Scientist: The target is a bacterial nuclear transport factor 2 family protein, with this sequence: MRPTVETLIKQAYTAFNNRDIDAVLMLMTPDVHWPNGWEGGYVEGHDDVRAYWTRQWKELDPYVQPISIHQREDEKIVVNVRQQVKDKHGKPLFNGMVKHIYTIESGLIKSMEIEY

The starting design is a 66-residue minibinder: NMTPAEKLAYAKRLLKRLLRPYLRSDDPDARRDAQEAIDRIELQDDEDVVFDIGRRVFAKHGPDVG

Predicted starting complex, target first:
């Protein structure tokens, strides 16, 4: 795994936790394929990702910590993530581990998949 | 500030919305647990119980809101 890919992934989580949509989108291809874990299905491209996260953050307060990052034999990037989710009033909803599987294209995030 | 009735309605709306994707899960246990949770939530009159019902599904089957 190239050091710049690890930095890219860490920057994406930092920007998400800071609610800096523009910073996260700059790390993604224009046609990014991203899971809509909150509502089901997927979103495609920057405008749809922005709309999805904007809706999500009106109701939820997620915090996502990359615990480990490694490259799989098929070159996809596996991130083990501690995910802590509260509602917007601070009531806890979830605290646990999930896996995020990234496909990188031309130094940018092309897609993500959730593995349980 | 929300009234107790408004808090209950909010909790039911939120938790049912978060449970809905599980109804389409490839895991039949997740589909069953989510439907049972939604049905139970409709019958509650206590906000804290609504949250507890949802949390149990999330703890077992894992949400992802990233």
């Amino acid at each position: 795994m190239r050091p710049t890919v690890e930095t890219l992934i860490k920057q994406a989580y930092t920007a998400f936790n800071n609610r800096d949509i523009d910073a996260v989108l700059m790390l993604m291809t224009p046609d990014v394929h991203w899971p809509n874990g909150w509502e089901g299905g997927y979103v495609e491209g920057h405008d749809d990702v922005r709309a999805y996260w904007t809706r999500q953050w009106k109701e939820l307060d997620p915090y996502v910590q990359p615990i480990s990052i490694h490259q799989r034999e098929d070159e996809k990037i596996v991130v083990n993530v501690r995910q802590q989710v509260k509602d917007k009033h601070g009531k806890p909803l979830f605290n646990g581990m999930v896996k995020h599987i990234y496909t990188i294209e031309s130094g940018l995030i092309k897609s993500m998949e959730i593995e349980y | 500030n929300m009234t107790p009735a408004e808090k209950l309605a909010y909790a039911k709306r939120l938790l049912k919305r978060l449970l809905r994707p599980y109804l389409r899960s490839d895991d039949p246990d997740a589909r069953r647990d989510a439907q049972e949770a939604i049905d139970r939530i409709e019958l509650q009159d206590d906000e804290d119980v609504v949250f507890d019902i949802g949390r149990r599904v999330f703890a077992k089957h894992g949400p992802d809101v990233g």

How does it sit on the target?

Colleague: The structures and the changes in binding are all computed by a model, and none is measured. The binder uses helix 1, helix 3 and its tail. Its L15, L18, F51, R55 and F58 gather around target L93, and its Y10 hydrogen-bonds to target D87. Binder R13 and R17 form salt bridges with target glutamates, and binder E47 and D48 with target K91. The tail, P63 through G66, runs past target F94, H100, W38 and W34. Each trial makes swaps in the baseline, the best design so far.

Scientist: What does F51A+F58Q do?

Colleague: It is expected to reduce affinity greatly. Both binder phenylalanines lie against target L93, with F51 also meeting target D87 and K91, and F58 target F94. The variant has no reliable pose, but small alanine and polar glutamine probably leave that surface poorly covered.

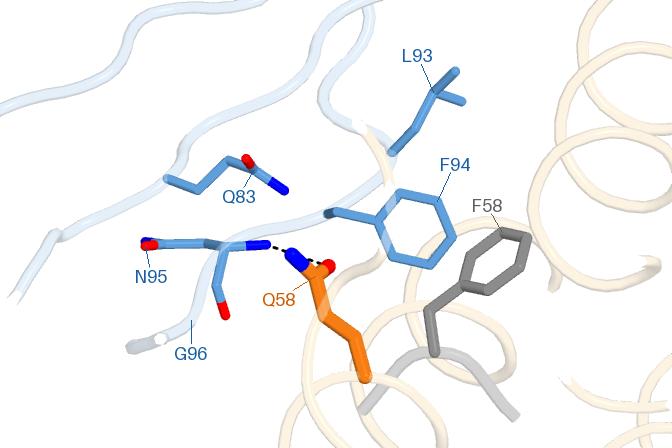
F58Q near target L93 and F94, with the old side chain gray, the new one orange and target residues blue. The close-ups each come from a single predicted structure, whose polar contacts are dashed; the text goes by what most predictions agree on, which may be fewer bonds.

Scientist: And L14M+F51W?

Colleague: Predicted affinity falls sharply. Binder L14 only grazes target E59, L60 and D87, while binder F51 fits against target D87, K91 and L93. Tryptophan may be too bulky there, though without a trustworthy pose neither swap can be singled out.

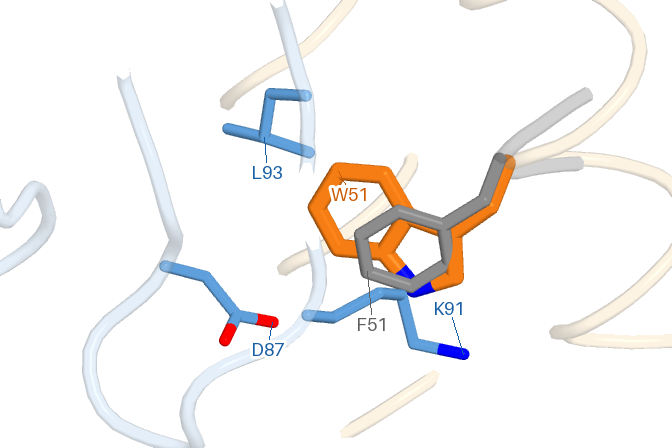
F51W beside target D87, K91 and L93.

Scientist: What about Y10F+L15M, both in helix 1?

Colleague: That pair is also expected to reduce affinity by a wide margin. Phenylalanine lacks the hydroxyl that binder Y10 offers target D87, and methionine puts a more flexible chain beside target L93. Either could matter, but the variant cannot be placed with confidence.

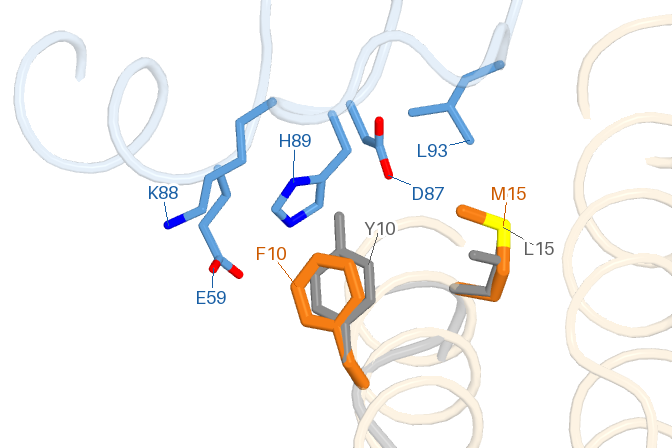
Y10F+L15M laid onto the baseline pose, near target D87, H89 and L93.

Scientist: How does L18F+D64Q fare?

Colleague: A large loss of affinity is predicted. Binder F18 keeps the leucine's target partners, W38, L60 and L93. In the tail, Q64 keeps a backbone bond to target W38 and adds one to G37, but gives up the aspartate's hydrogen bond to target H100 and its contact with I114. Binder V65 also loses target W38 and V85, so the tail may be seated less well despite its new bonds.

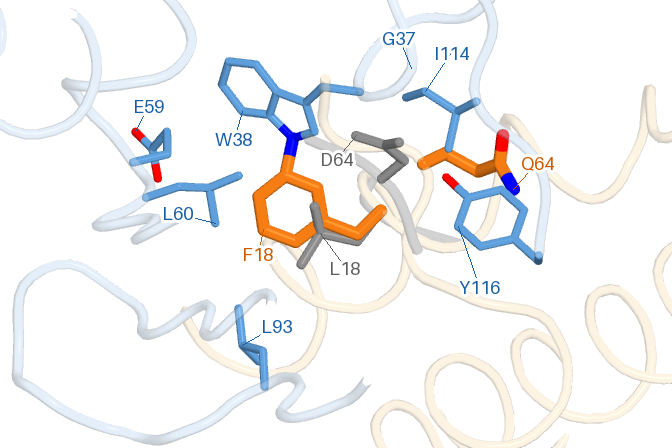
L18F+D64Q with target G37, W38, L60, L93, I114 and Y116.

Scientist: What happens with L14G+L15G?

Colleague: It is expected to reduce affinity steeply, and no dependable pose emerges. Glycine removes the side chain that binder L15 rests on target L93, and two glycines in a row probably destabilize helix 1 as well.

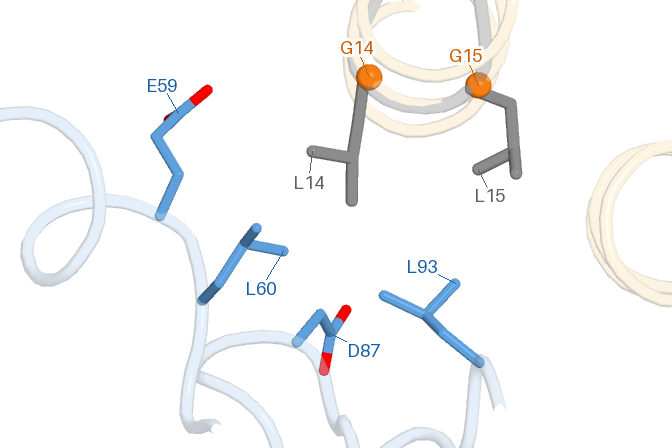
L14G+L15G laid onto the baseline pose, near target E59, L60, D87 and L93.

Scientist: And D64L+G66M, in the tail?

Colleague: This is expected to enhance affinity, and it becomes the baseline. Binder G66 holds target W34 and Y52 through its backbone alone. M66 keeps those bonds and adds a side chain among target Y13, F16, W34, V64 and H100. Flexible, nonpolar methionine suits such a largely aromatic pocket. Binder L64 keeps only the backbone bond to target W38, so filling the pocket is the likelier source of the gain, though the swaps are not tested separately.

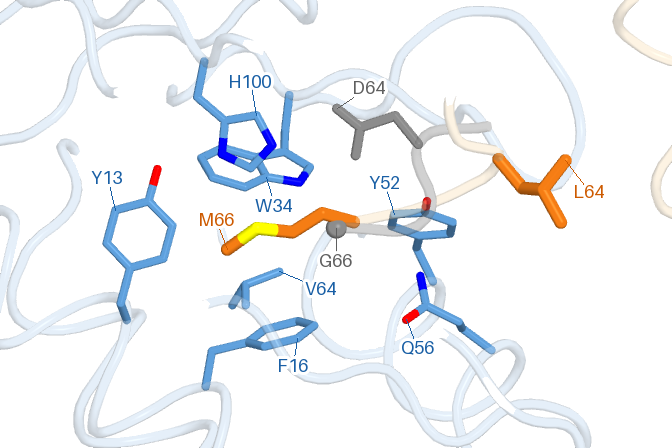
D64L+G66M with target Y13, F16, W34, Y52, V64 and H100.

Scientist: From that baseline, what does Y10L+P63D do?

Colleague: Modelled affinity drops a long way. Binder L10 loses the tyrosine's hold on target D87 and H89. Binder D63 gains a hydrogen bond to target Q83 but lacks the proline's contacts with target V98 and Y116, and the neighboring backbone bond to target W38 disappears. Both helix and tail seem to suffer.

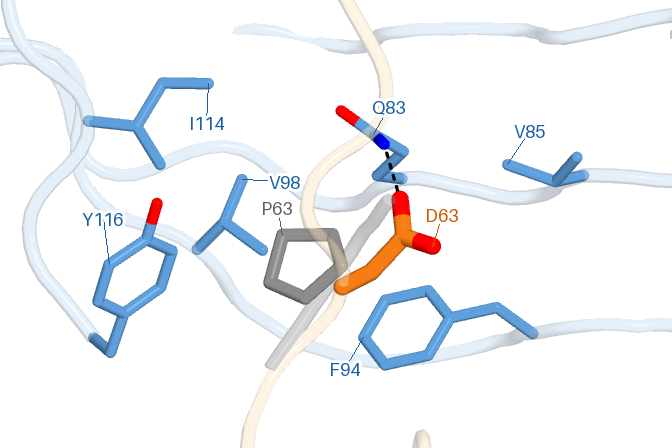
P63D among target Q83, F94, V98 and Y116.

Scientist: How about L15F+R24Y?

Colleague: The pair is expected to reduce affinity. Binder F15 still meets target L93, but binder L18 no longer does, perhaps because the larger ring crowds it out. Binder R24 only brushes target E39, and tyrosine there finds no lasting partner.

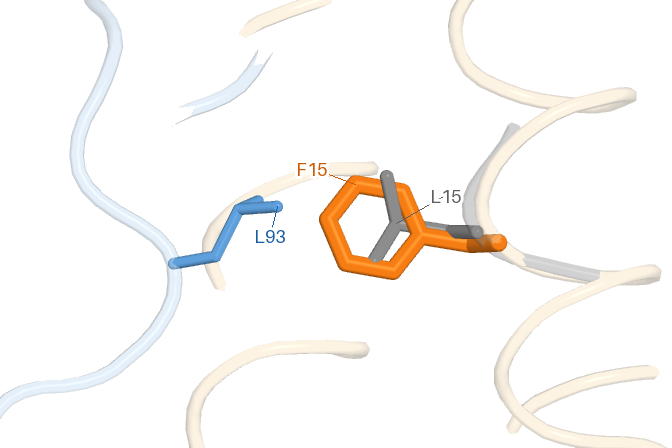
L15F beside target L93.

Scientist: What comes of Y10N+H61L?

Colleague: Lower affinity is predicted. Binder N10 makes no consistent contact, probably being too short to reach target D87 and H89 as tyrosine does. Binder position 61 only skims target Y116 with either side chain. Elsewhere, binder L18 and F58 slip off target L93.

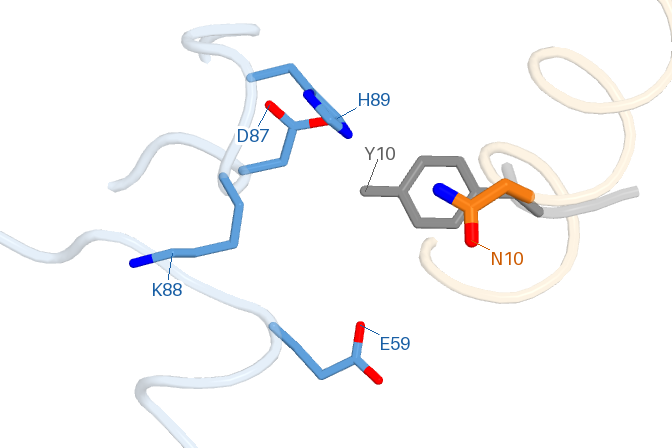
Y10N near target E59, D87, K88 and H89.

Scientist: And L14Y+R55K?

Colleague: It is expected to reduce affinity substantially. Binder Y14 makes more contact than leucine, bonding to the backbone of target E59 and leaning on target D87 and L93. However, binder Y10 loses its bond to target D87, and binder L15 loses target L93. Binder K55 also lacks the arginine's bond to the backbone of target P92. The new ring may gain its contacts at its neighbors' expense.

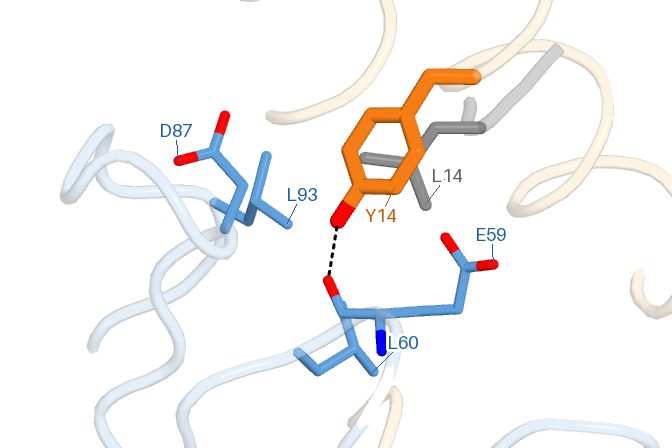
L14Y with target E59, L60, D87 and L93.

Scientist: What does F51M+L64M give?

Colleague: Weaker predicted binding. Binder M51 keeps target K91 and L93 but loses D87, and binder Y10 switches its hydrogen bond from target D87 to E59. Binder M64 touches target G37 and Y116 instead of bonding to the backbone of W38. Those exchanges apparently cost more than they return.

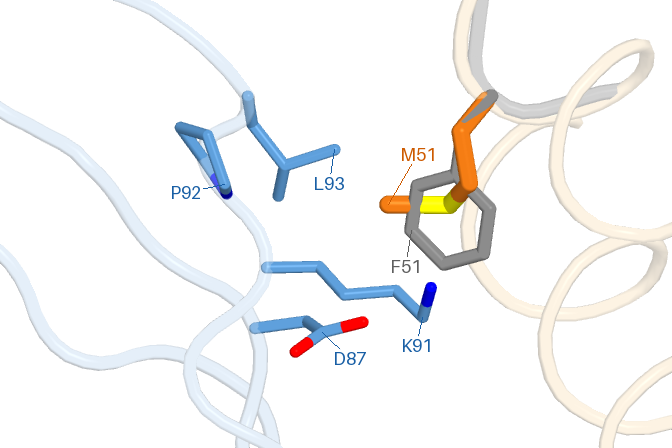
F51M beside target D87, K91, P92 and L93.

Scientist: How does P63Y+L64D fare?

Colleague: It is expected to enhance affinity and is carried forward, together with M66, as the baseline. Binder Y63 lies against target V85 and F94, giving up the proline's contacts with target V98 and Y116. The restored D64 takes those over, touches target I114, and hydrogen-bonds to target Q83 and H100. The tail's backbone also gains bonds to target Q56 and W53. The swaps may cooperate, with the ring covering a nonpolar patch while the short carboxylate satisfies polar partners.

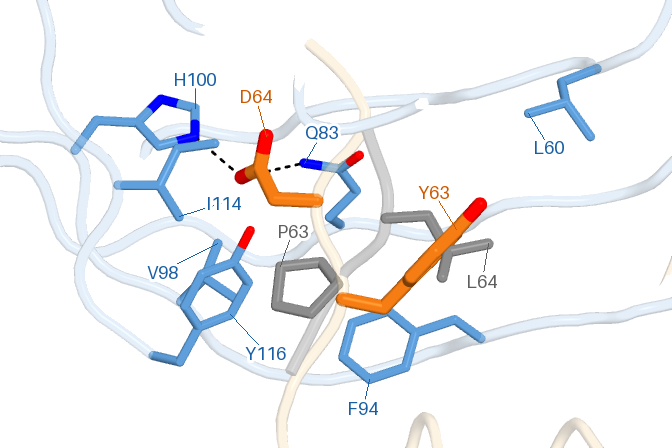
P63Y+L64D with target Q83, F94, V98, H100, I114 and Y116.

Scientist: What about Y10M+V65I?

Colleague: Computed affinity is much lower. Binder I65 keeps all the valine's partners, whereas binder M10 loses target D87 and H89. That points toward position 10, but binder D64 also fits less closely against target Q83 and Y116, so the larger isoleucine may contribute.

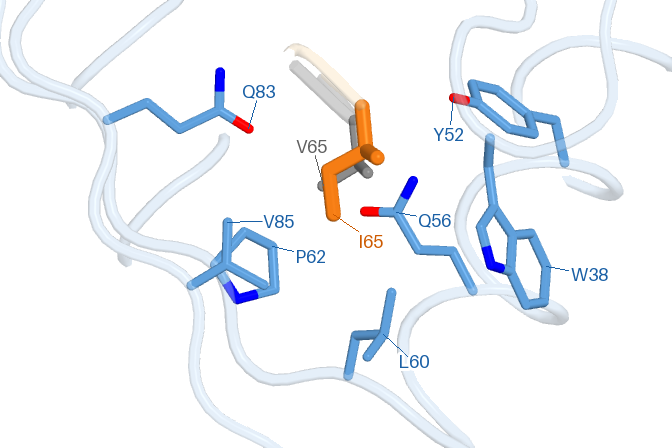
V65I among target W38, Q56, L60, P62 and V85.

Scientist: And R17S+M66P?

Colleague: They are expected to reduce affinity severely, and the pose is uncertain. Serine is unlikely to replace binder R17's salt bridge to target E39 or its contact with target W38. Proline restricts the backbone and probably cannot fill the methionine's pocket.

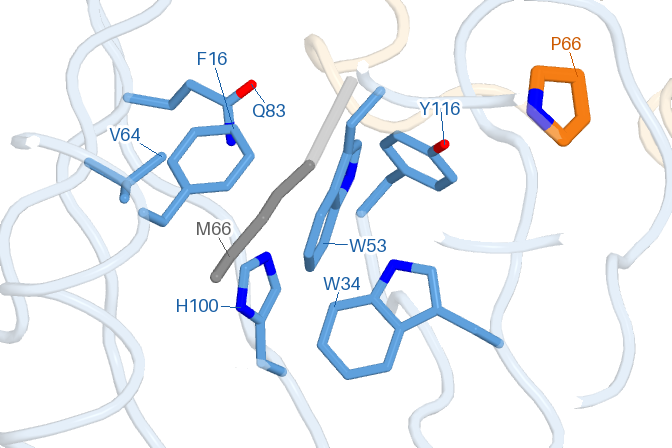
M66P laid onto the baseline pose, near target F16, W34, W53, V64 and H100.

Scientist: What happens with R55E+F58L, in helix 3?

Colleague: Predicted affinity declines. Binder E55 turns a like-charge approach to target K91 into a salt bridge, but the bond to the backbone of target P92 goes, as does binder D48's own bridge to K91. Binder L58 hardly reaches target L93, and binder L15 and L18 lose it too, although L14 gains it. Looser packing may help outweigh the improved charge match.

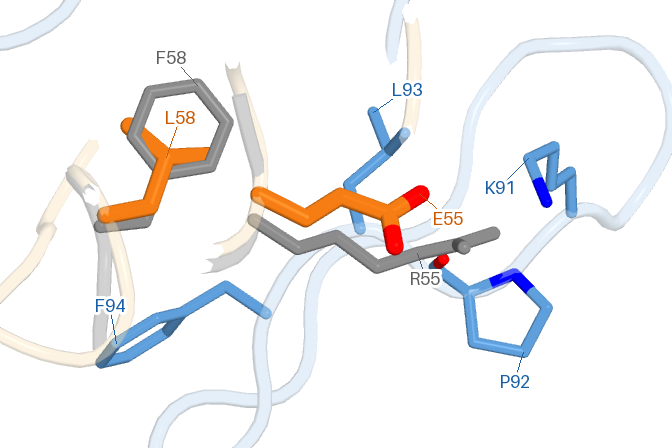
R55E+F58L beside target K91, P92, L93 and F94.

Scientist: How about F51Y+D64P?

Colleague: It is expected to reduce affinity, so the baseline stays. Binder Y51 gains a hydrogen bond to target D87 while binder Y10 loses its own, which suggests competition for one partner. Binder P64 retains only target Y116, giving up the aspartate's bonds to target Q83 and H100.

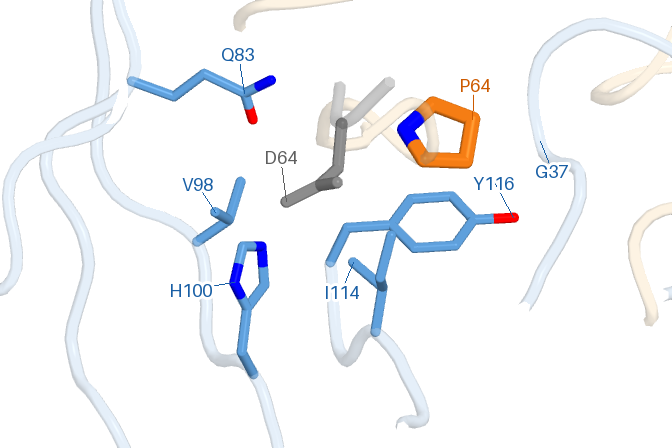
D64P with target Q83, V98, H100, I114 and Y116.

Scientist: Which design comes out best overall?

Colleague: The one carrying P63Y+G66M, with position 64 back at its original aspartate: NMTPAEKLAYAKRLLKRLLRPYLRSDDPDARRDAQEAIDRIELQDDEDVVFDIGRRVFAKHGYDVM

Its modelled interface is confident, and the changes are expected to enhance affinity greatly over the start.

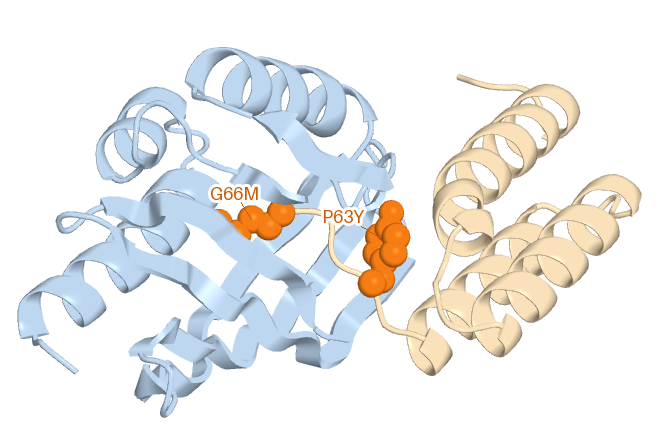
The final complex, with the target pale blue, the binder pale orange and the P63Y+G66M side chains as orange spheres.

Scientist: So what does this target want from a binder?

Colleague: The predictions favor a tail that combines backbone hydrogen bonds with well-matched side chains. That means tyrosine at 63 against target V85 and F94, aspartate at 64 for target Q83 and H100, valine at 65 beside target W38 and L60, and methionine at 66 in the pocket lined by target Y13, F16 and W34.

On the helices, they favor keeping binder Y10 for target D87 and H89, binder L15, L18, F51 and F58 around target L93, and binder R55 for the backbone of target P92. Opposite charges face target E39, E59 and K91.

They disfavor replacing Y10, resizing the residues around target L93, putting glycines in helix 1 or proline at 64 or 66, and adding contacts that displace existing ones. Because every trial pairs two swaps, each preference at a single position remains an inference.